The target is a DUF302 domain-containing protein.

Target sequence: MYYIEKNVNMPIEKADEKVREALKEVGFGIITEIDMQATLKKKIDKDIKPYKILGACNPNFAYQAIQEEEKIGIMLPCNVPLIDNGDGTTNVAVMNPVTALSIVGNDKIIPFAEEVKVLLEKALNSL

Starting minibinder sequence: SPMEKMSLKQLKDLLPILIMNFIVNVFELIKLQDEEEPDEEEMEEIREKIRELGKLIKEATRLIKAN

Here is the predicted structure of the unmutated complex.
């Protein structure tokens, strides 16, 4: 499965706040943010439900990944979609780093990717 | 190509991730283009990522179809 996920019993604005806190506890900072709802409305006048994508980065992991494959930046940061389910709950998803980093083709990256996956699962489970 | 060594299941799991990254970089480019003074060097870096992701998506799609 190319992602890991959890539905949280809170609206997307609260979920955003909690997700940032949970990721910080496991060493991930948010370095990018895309408001897809606002962007699609502005650029093509289409309405969607609230949908936001955060880019999460753990600097130590990013450094280690770059040492194994300089072009790994194409796959970074880790994408974290937040999607309003329409019922007062929010879906929080995170890209599966083991799947994503498999493109490197270097067995040395796999233990790092598995460690990152454990941290991201810990963050999601804390919500 | 590392993709040529991947199983069909691995390729099918990877393709959505490549597409998501492609979309994210397109939206980042849109965001930068909307700034009052867009940073051309940053935009070109994102365009290069989009081009590379496009190549990877095309290769993954080809390998999936061949199996």

All structures and binding outcomes here are computed predictions, not laboratory measurements.

Q: In binder helix 2, Glu42 makes no lasting target contact, while Leu53 rests on target Ile74. Does binding get worse or better with E42R/L53F?

A: Most likely neither, by prediction, so the starting design remains the current lead. Arg42 stays unengaged and Phe53 adds target Met75. Binder Leu18 loses that same methionine, so gains and losses may cancel.

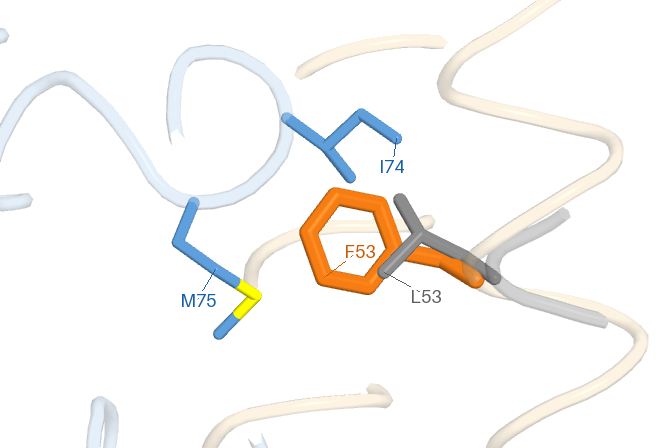
L53F beside target Ile74 and Met75, with the old side chain gray, the new one orange and target residues blue. In every panel, a dashed line is a polar contact in that particular model; only those that persist from model to model count as bonds in the text.

Q: Binder Ile17, in helix 1, nestles among target Tyr2, Met95, Thr99 and Ala100; Glu52, in helix 2, meets target Ile74. Does I17P/E52D retain, exceed or fall short of the current lead's binding?

A: It falls far short in predicted binding, with no reliable bound arrangement. Proline may disrupt the helix, though the shorter aspartate could contribute.

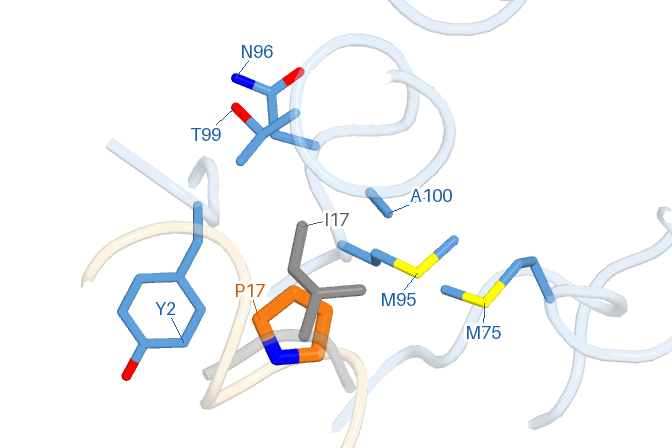
I17P among target Tyr2, Met95, Thr99 and Ala100.

Q: Binder Leu14, in helix 1, lies against target Ile103; Lys49, in helix 2, grazes target Gly73 and Leu76. What's the verdict on L14Y/K49R?

A: Unfavourable, with much weaker predicted binding. The binder's placement becomes uncertain; either larger side chain might crowd the interface.

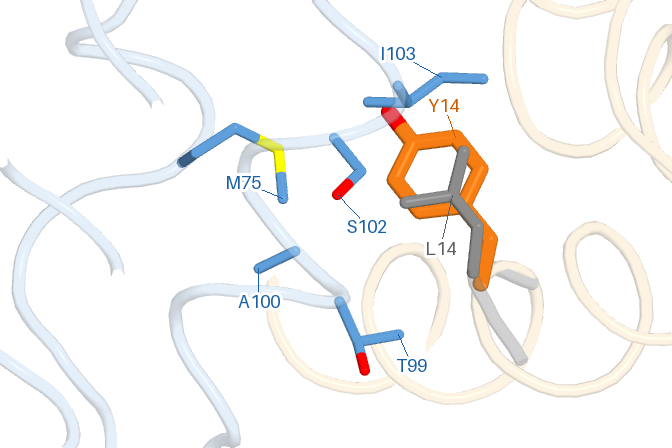
L14Y near target Thr99, Ser102 and Ile103.

Q: In binder helix 1, Phe27 covers target Ile34, Met36, Thr39 and Leu40, while Glu28 touches target Ile34. Is binding worse or better with F27L/E28M?

A: Neither, the prediction suggests. Leu27 keeps only target Ile34 and Met36, while Met28 adds target Thr32, perhaps compensating for the lost ring.

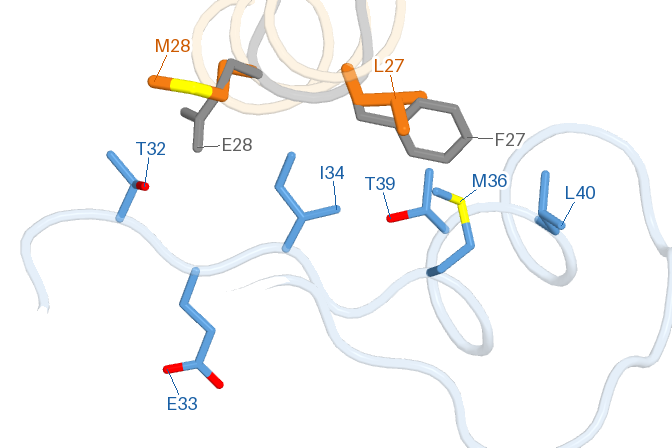
F27L/E28M against target Thr32, Ile34, Met36, Thr39 and Leu40.

Q: In binder helix 1, Leu18 contacts target Met75 and Met20 contacts target Asn79. How does L18Y/M20Q compare with the current lead?

A: It is predicted to fall far short, without a dependable docking position. Extra bulk at 18 and polarity at 20 could both disturb hydrophobic packing.

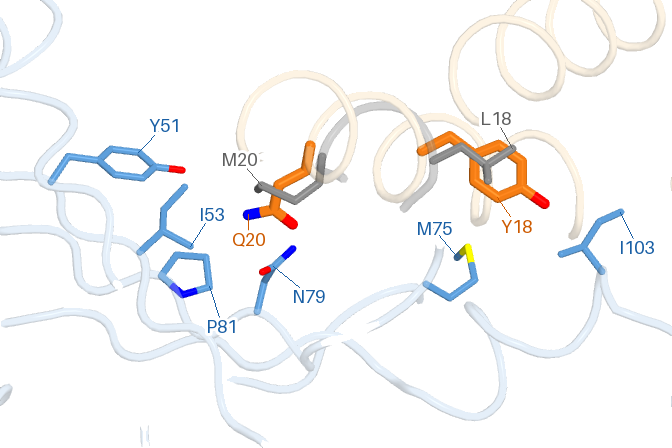
L18Y/M20Q near target Ile53, Met75 and Asn79.

Q: Binder Pro16, in helix 1, leans on target Tyr2, and binder Leu53 on target Ile74. What's the verdict on P16M/L53M?

A: Neutral: predicted binding is about unchanged. Met16 keeps target Tyr2 and Met53 adds target Met75. Other contacts come and go, suggesting rearrangement without a better fit.

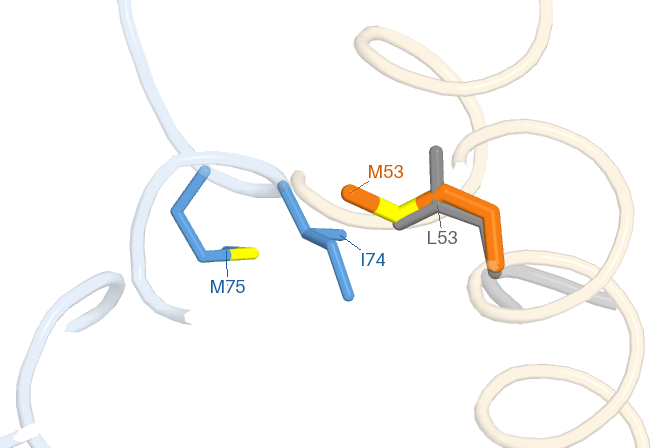
L53M beside target Ile74 and Met75.

Q: Binder Ile17 occupies the patch around target Tyr2 and Met95, while binder Leu53 touches target Ile74. Does I17H/L53M make binding worse or better?

A: Much worse, by prediction, with no trustworthy complex. Because L53M is tolerated alongside P16M, suspicion falls on polar histidine in a largely hydrophobic patch.

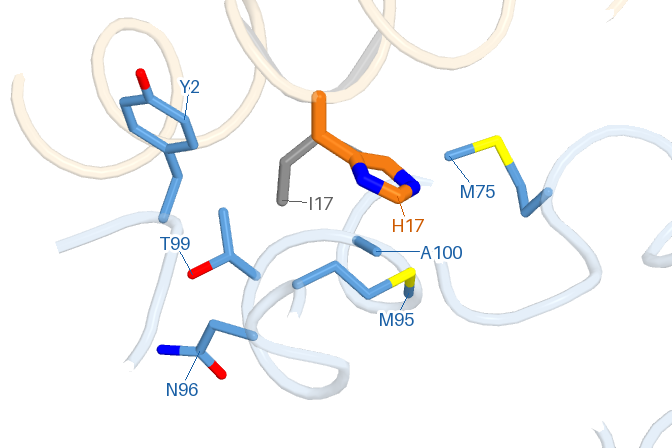
I17H among target Tyr2, Met75, Met95 and Ala100.

Q: Pro2, in the binder's opening loop, brushes target Ile103, Val104 and Gly105; binder Glu28 meets target Ile34. Does P2V/E28L match, exceed or trail the current lead?

A: It exceeds it in predicted binding and becomes the current lead. Val2 settles against target Ile103 and Gly105, and Leu28 against target Thr32 and Ile34. Both plausibly improve nonpolar packing, but neither can be credited alone.

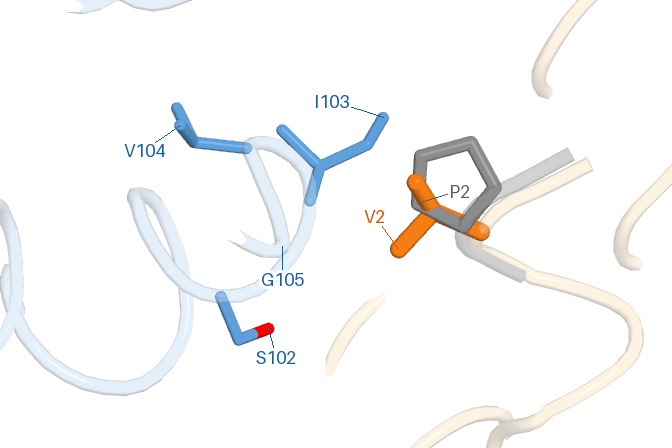
P2V beside target Ile103, Val104 and Gly105.

Q: Binder Val2 touches target Ile103 and Gly105. Binder Lys49 now lies on target Ile74 and hydrogen-bonds to the target backbone at Gly73. What's the verdict on V2W/K49Y?

A: Strongly unfavourable for predicted binding, leaving the placement unresolved. The rings may be too bulky, or lysine's hydrogen bond may be missed.

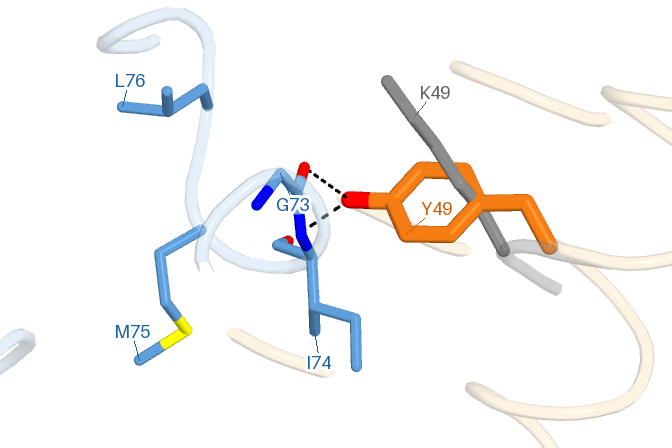
K49Y near target Gly73, Ile74 and Leu76.

Q: Binder Lys9, in helix 1, only skims target Met1. Does binding get worse or better with K9R?

A: Most likely neither, as modelled. Arg9 finds no persistent partner, so this charge-preserving mutation probably lies too far out to matter.

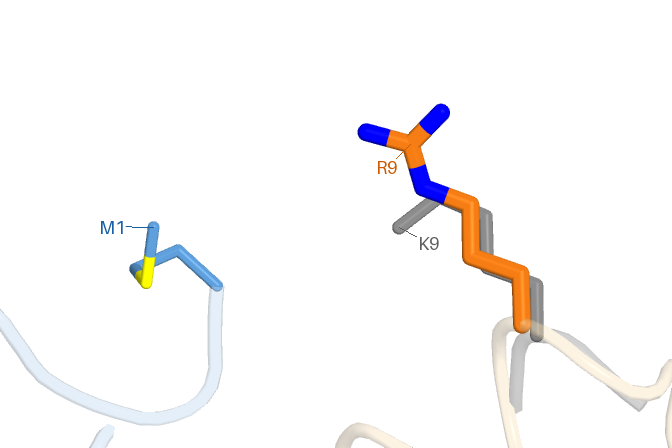
K9R near target Met1.

Q: Binder Leu18 rests against target Met75. Does L18Y alone retain, exceed or fall short of the current lead's binding?

A: It is predicted to fall short. Tyr18 still touches Met75, but among other shifts, binder Leu56 loses target Ile103. The larger, more polar side chain may unsettle nearby packing.

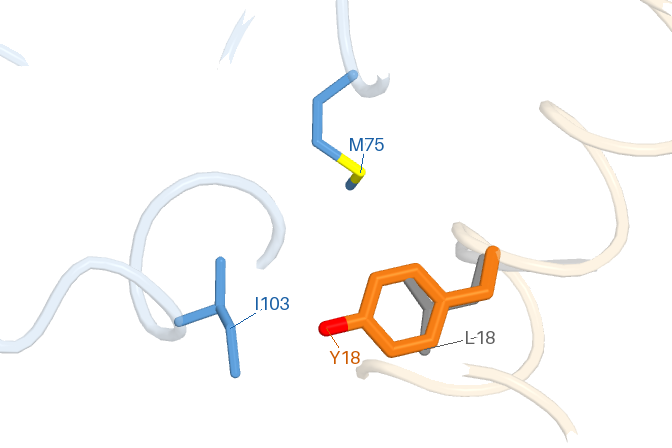
L18Y with target Met75 and Ile103.

Q: Binder Met20 now touches target Ile53 and Asn79. What's the verdict on M20F?

A: Neutral, with similar predicted binding, so methionine stays. Phe20 keeps both partners and adds target Pro81 and Met95; the contacts don't explain why this brings no gain.

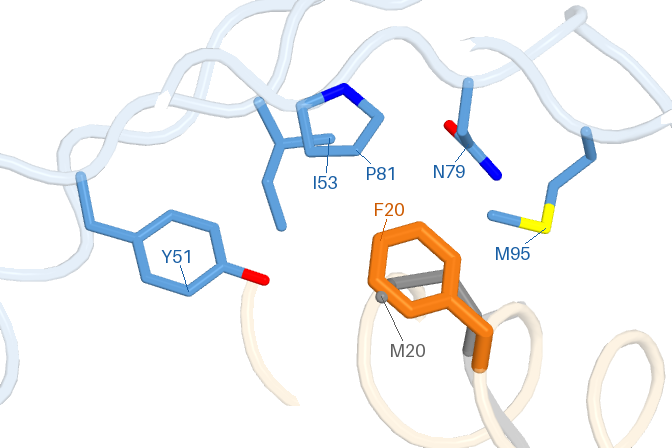
M20F among target Ile53, Asn79, Pro81 and Met95.

Q: Binder Ile17 contacts target Tyr2, Met95, Thr99 and Ala100; Val24, further along helix 1, contacts target Ile34 and Ile53. Is binding worse or better with I17Y/V24A?

A: Better, by prediction, and this variant becomes the current lead. Tyr17 keeps isoleucine's partners and reaches target Met75, also hydrogen-bonding to its backbone. Ala24 hardly meets the target, and binder Asn21 switches its hydrogen bond from target Asn79 to the backbone of target Ile74. Tyrosine's reach may help, though the two mutations arrive together.

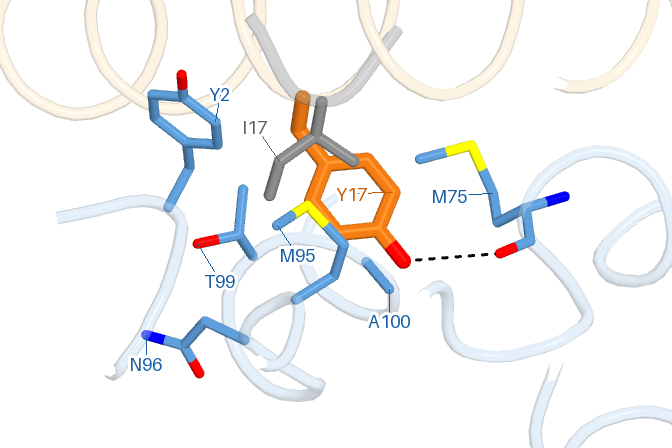
I17Y among target Tyr2, Met75, Met95 and Thr99.

Q: Binder Met20 now sits against target Ile53, Pro81 and Met95. Does M20F in this setting match, exceed or trail the current lead?

A: It exceeds it in predicted binding and is carried forward. Phe20 adds target Asn79, giving it the same partners as in the earlier M20F variant. Perhaps neighbouring Tyr17 or the smaller Ala24 lets the ring sit better: a mutation's value can depend on its surroundings.

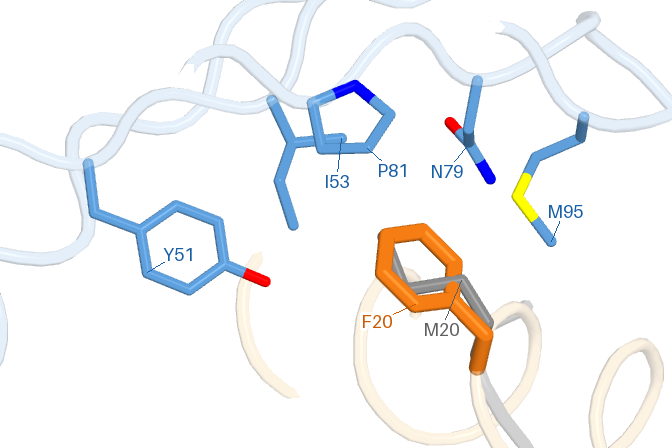
M20F beside target Ile53, Asn79, Pro81 and Met95.

Q: Binder Tyr17 spans target Tyr2, Met75, Met95, Thr99 and Ala100. What's the verdict on Y17I?

A: Unfavourable, with weaker predicted binding, so tyrosine stays. Ile17 misses target Met75, and binder Asn21 loses its bond to target Ile74. This reversal isolates a benefit of tyrosine, probably its longer reach.

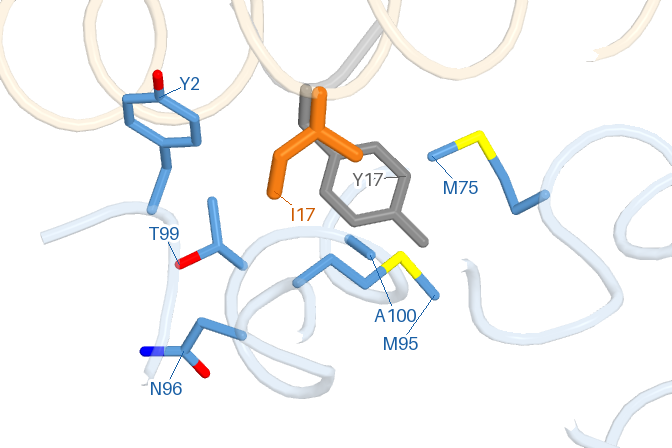
Y17I among target Tyr2, Met75, Met95 and Ala100.

Q: Binder Lys31, in helix 1, hydrogen-bonds to the backbone of target Glu33; binder Leu53 now just grazes target Ile74 and Met75. Does K31D/L53F make binding worse or better?

A: Much worse, as computed, with no reliable placement. Aspartate cannot donate lysine's hydrogen bond and may repel Glu33. It is the likelier cause, since L53F is tolerated earlier, albeit in different surroundings.

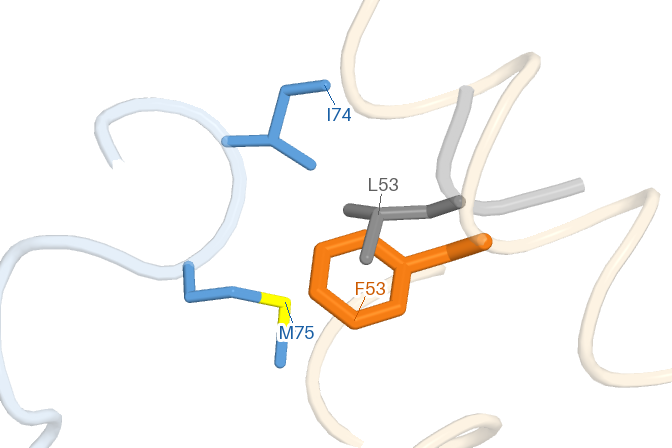
L53F near target Ile74 and Met75.

Q: Binder Asp34, in helix 1, forms salt bridges with target Lys42 and Lys43. Binder Lys49 touches target Ile74 and hydrogen-bonds to the target backbone at Gly73 and Leu76. How does D34H/K49L compare with the current lead?

A: Its predicted binding falls far short, and the complex is uncertain. Both mutations remove charged groups that may anchor the binder; either could be responsible.

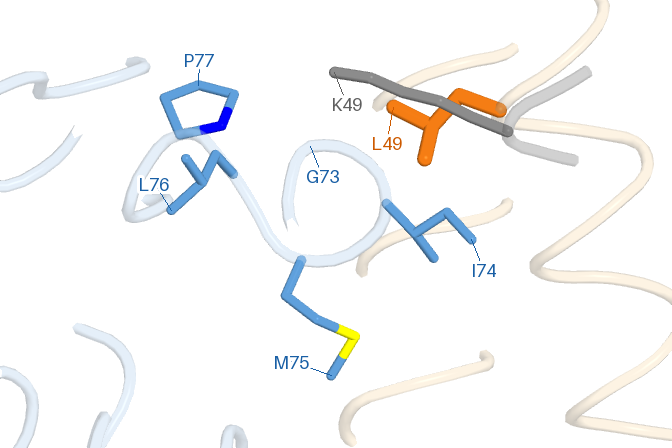
K49L beside target Gly73, Ile74 and Leu76.

Q: Binder Tyr17 fills the patch around target Met75 and Met95; binder Asn21 hydrogen-bonds to target Asn79 and the backbone of target Ile74. What's the verdict on Y17E/N21A?

A: Unfavourable, with far weaker predicted binding and no convincing docking. Glutamate would put charge on a greasy surface, and alanine cannot make asparagine's side-chain bonds. Both may contribute.

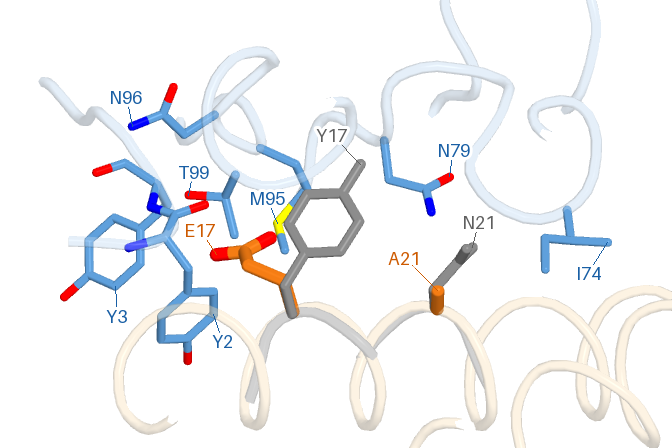
Y17E/N21A laid onto the current lead's pose, near target Tyr2, Ile74, Asn79 and Met95.

The best design carries P2V/I17Y/M20F/V24A/E28L and is predicted to bind far better than the start.

Final sequence: SVMEKMSLKQLKDLLPYLIFNFIANVFLLIKLQDEEEPDEEEMEEIREKIRELGKLIKEATRLIKAN

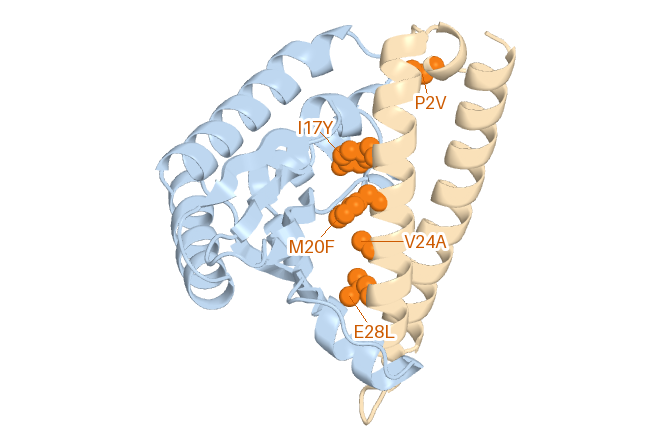
The whole final complex, with the target pale blue, the binder pale orange and mutated side chains as orange spheres.

The predictions favour a hydrophobic face on binder helix 1, centred on tyrosine at 17, reaching target Met75, and phenylalanine at 20, covering target Ile53 and Pro81. That phenylalanine helps only with I17Y/V24A present. Leucine suits binder position 18, and Phe27 covers the patch around target Met36, though leucine serves there alongside Met28. Aliphatic side chains at binder positions 2 and 28 help as a pair.

Around this face, the predictions favour keeping binder Asn21, Lys31 and Lys49 for hydrogen bonds to the target backbone, and Asp34 opposite the target's lysines. They disfavour tyrosine at 18. Paired mutations, where blame is less certain, also argue against proline, histidine or glutamate at 17, glutamine at 20, bulky rings at 2 and 14, and replacing those polar anchors.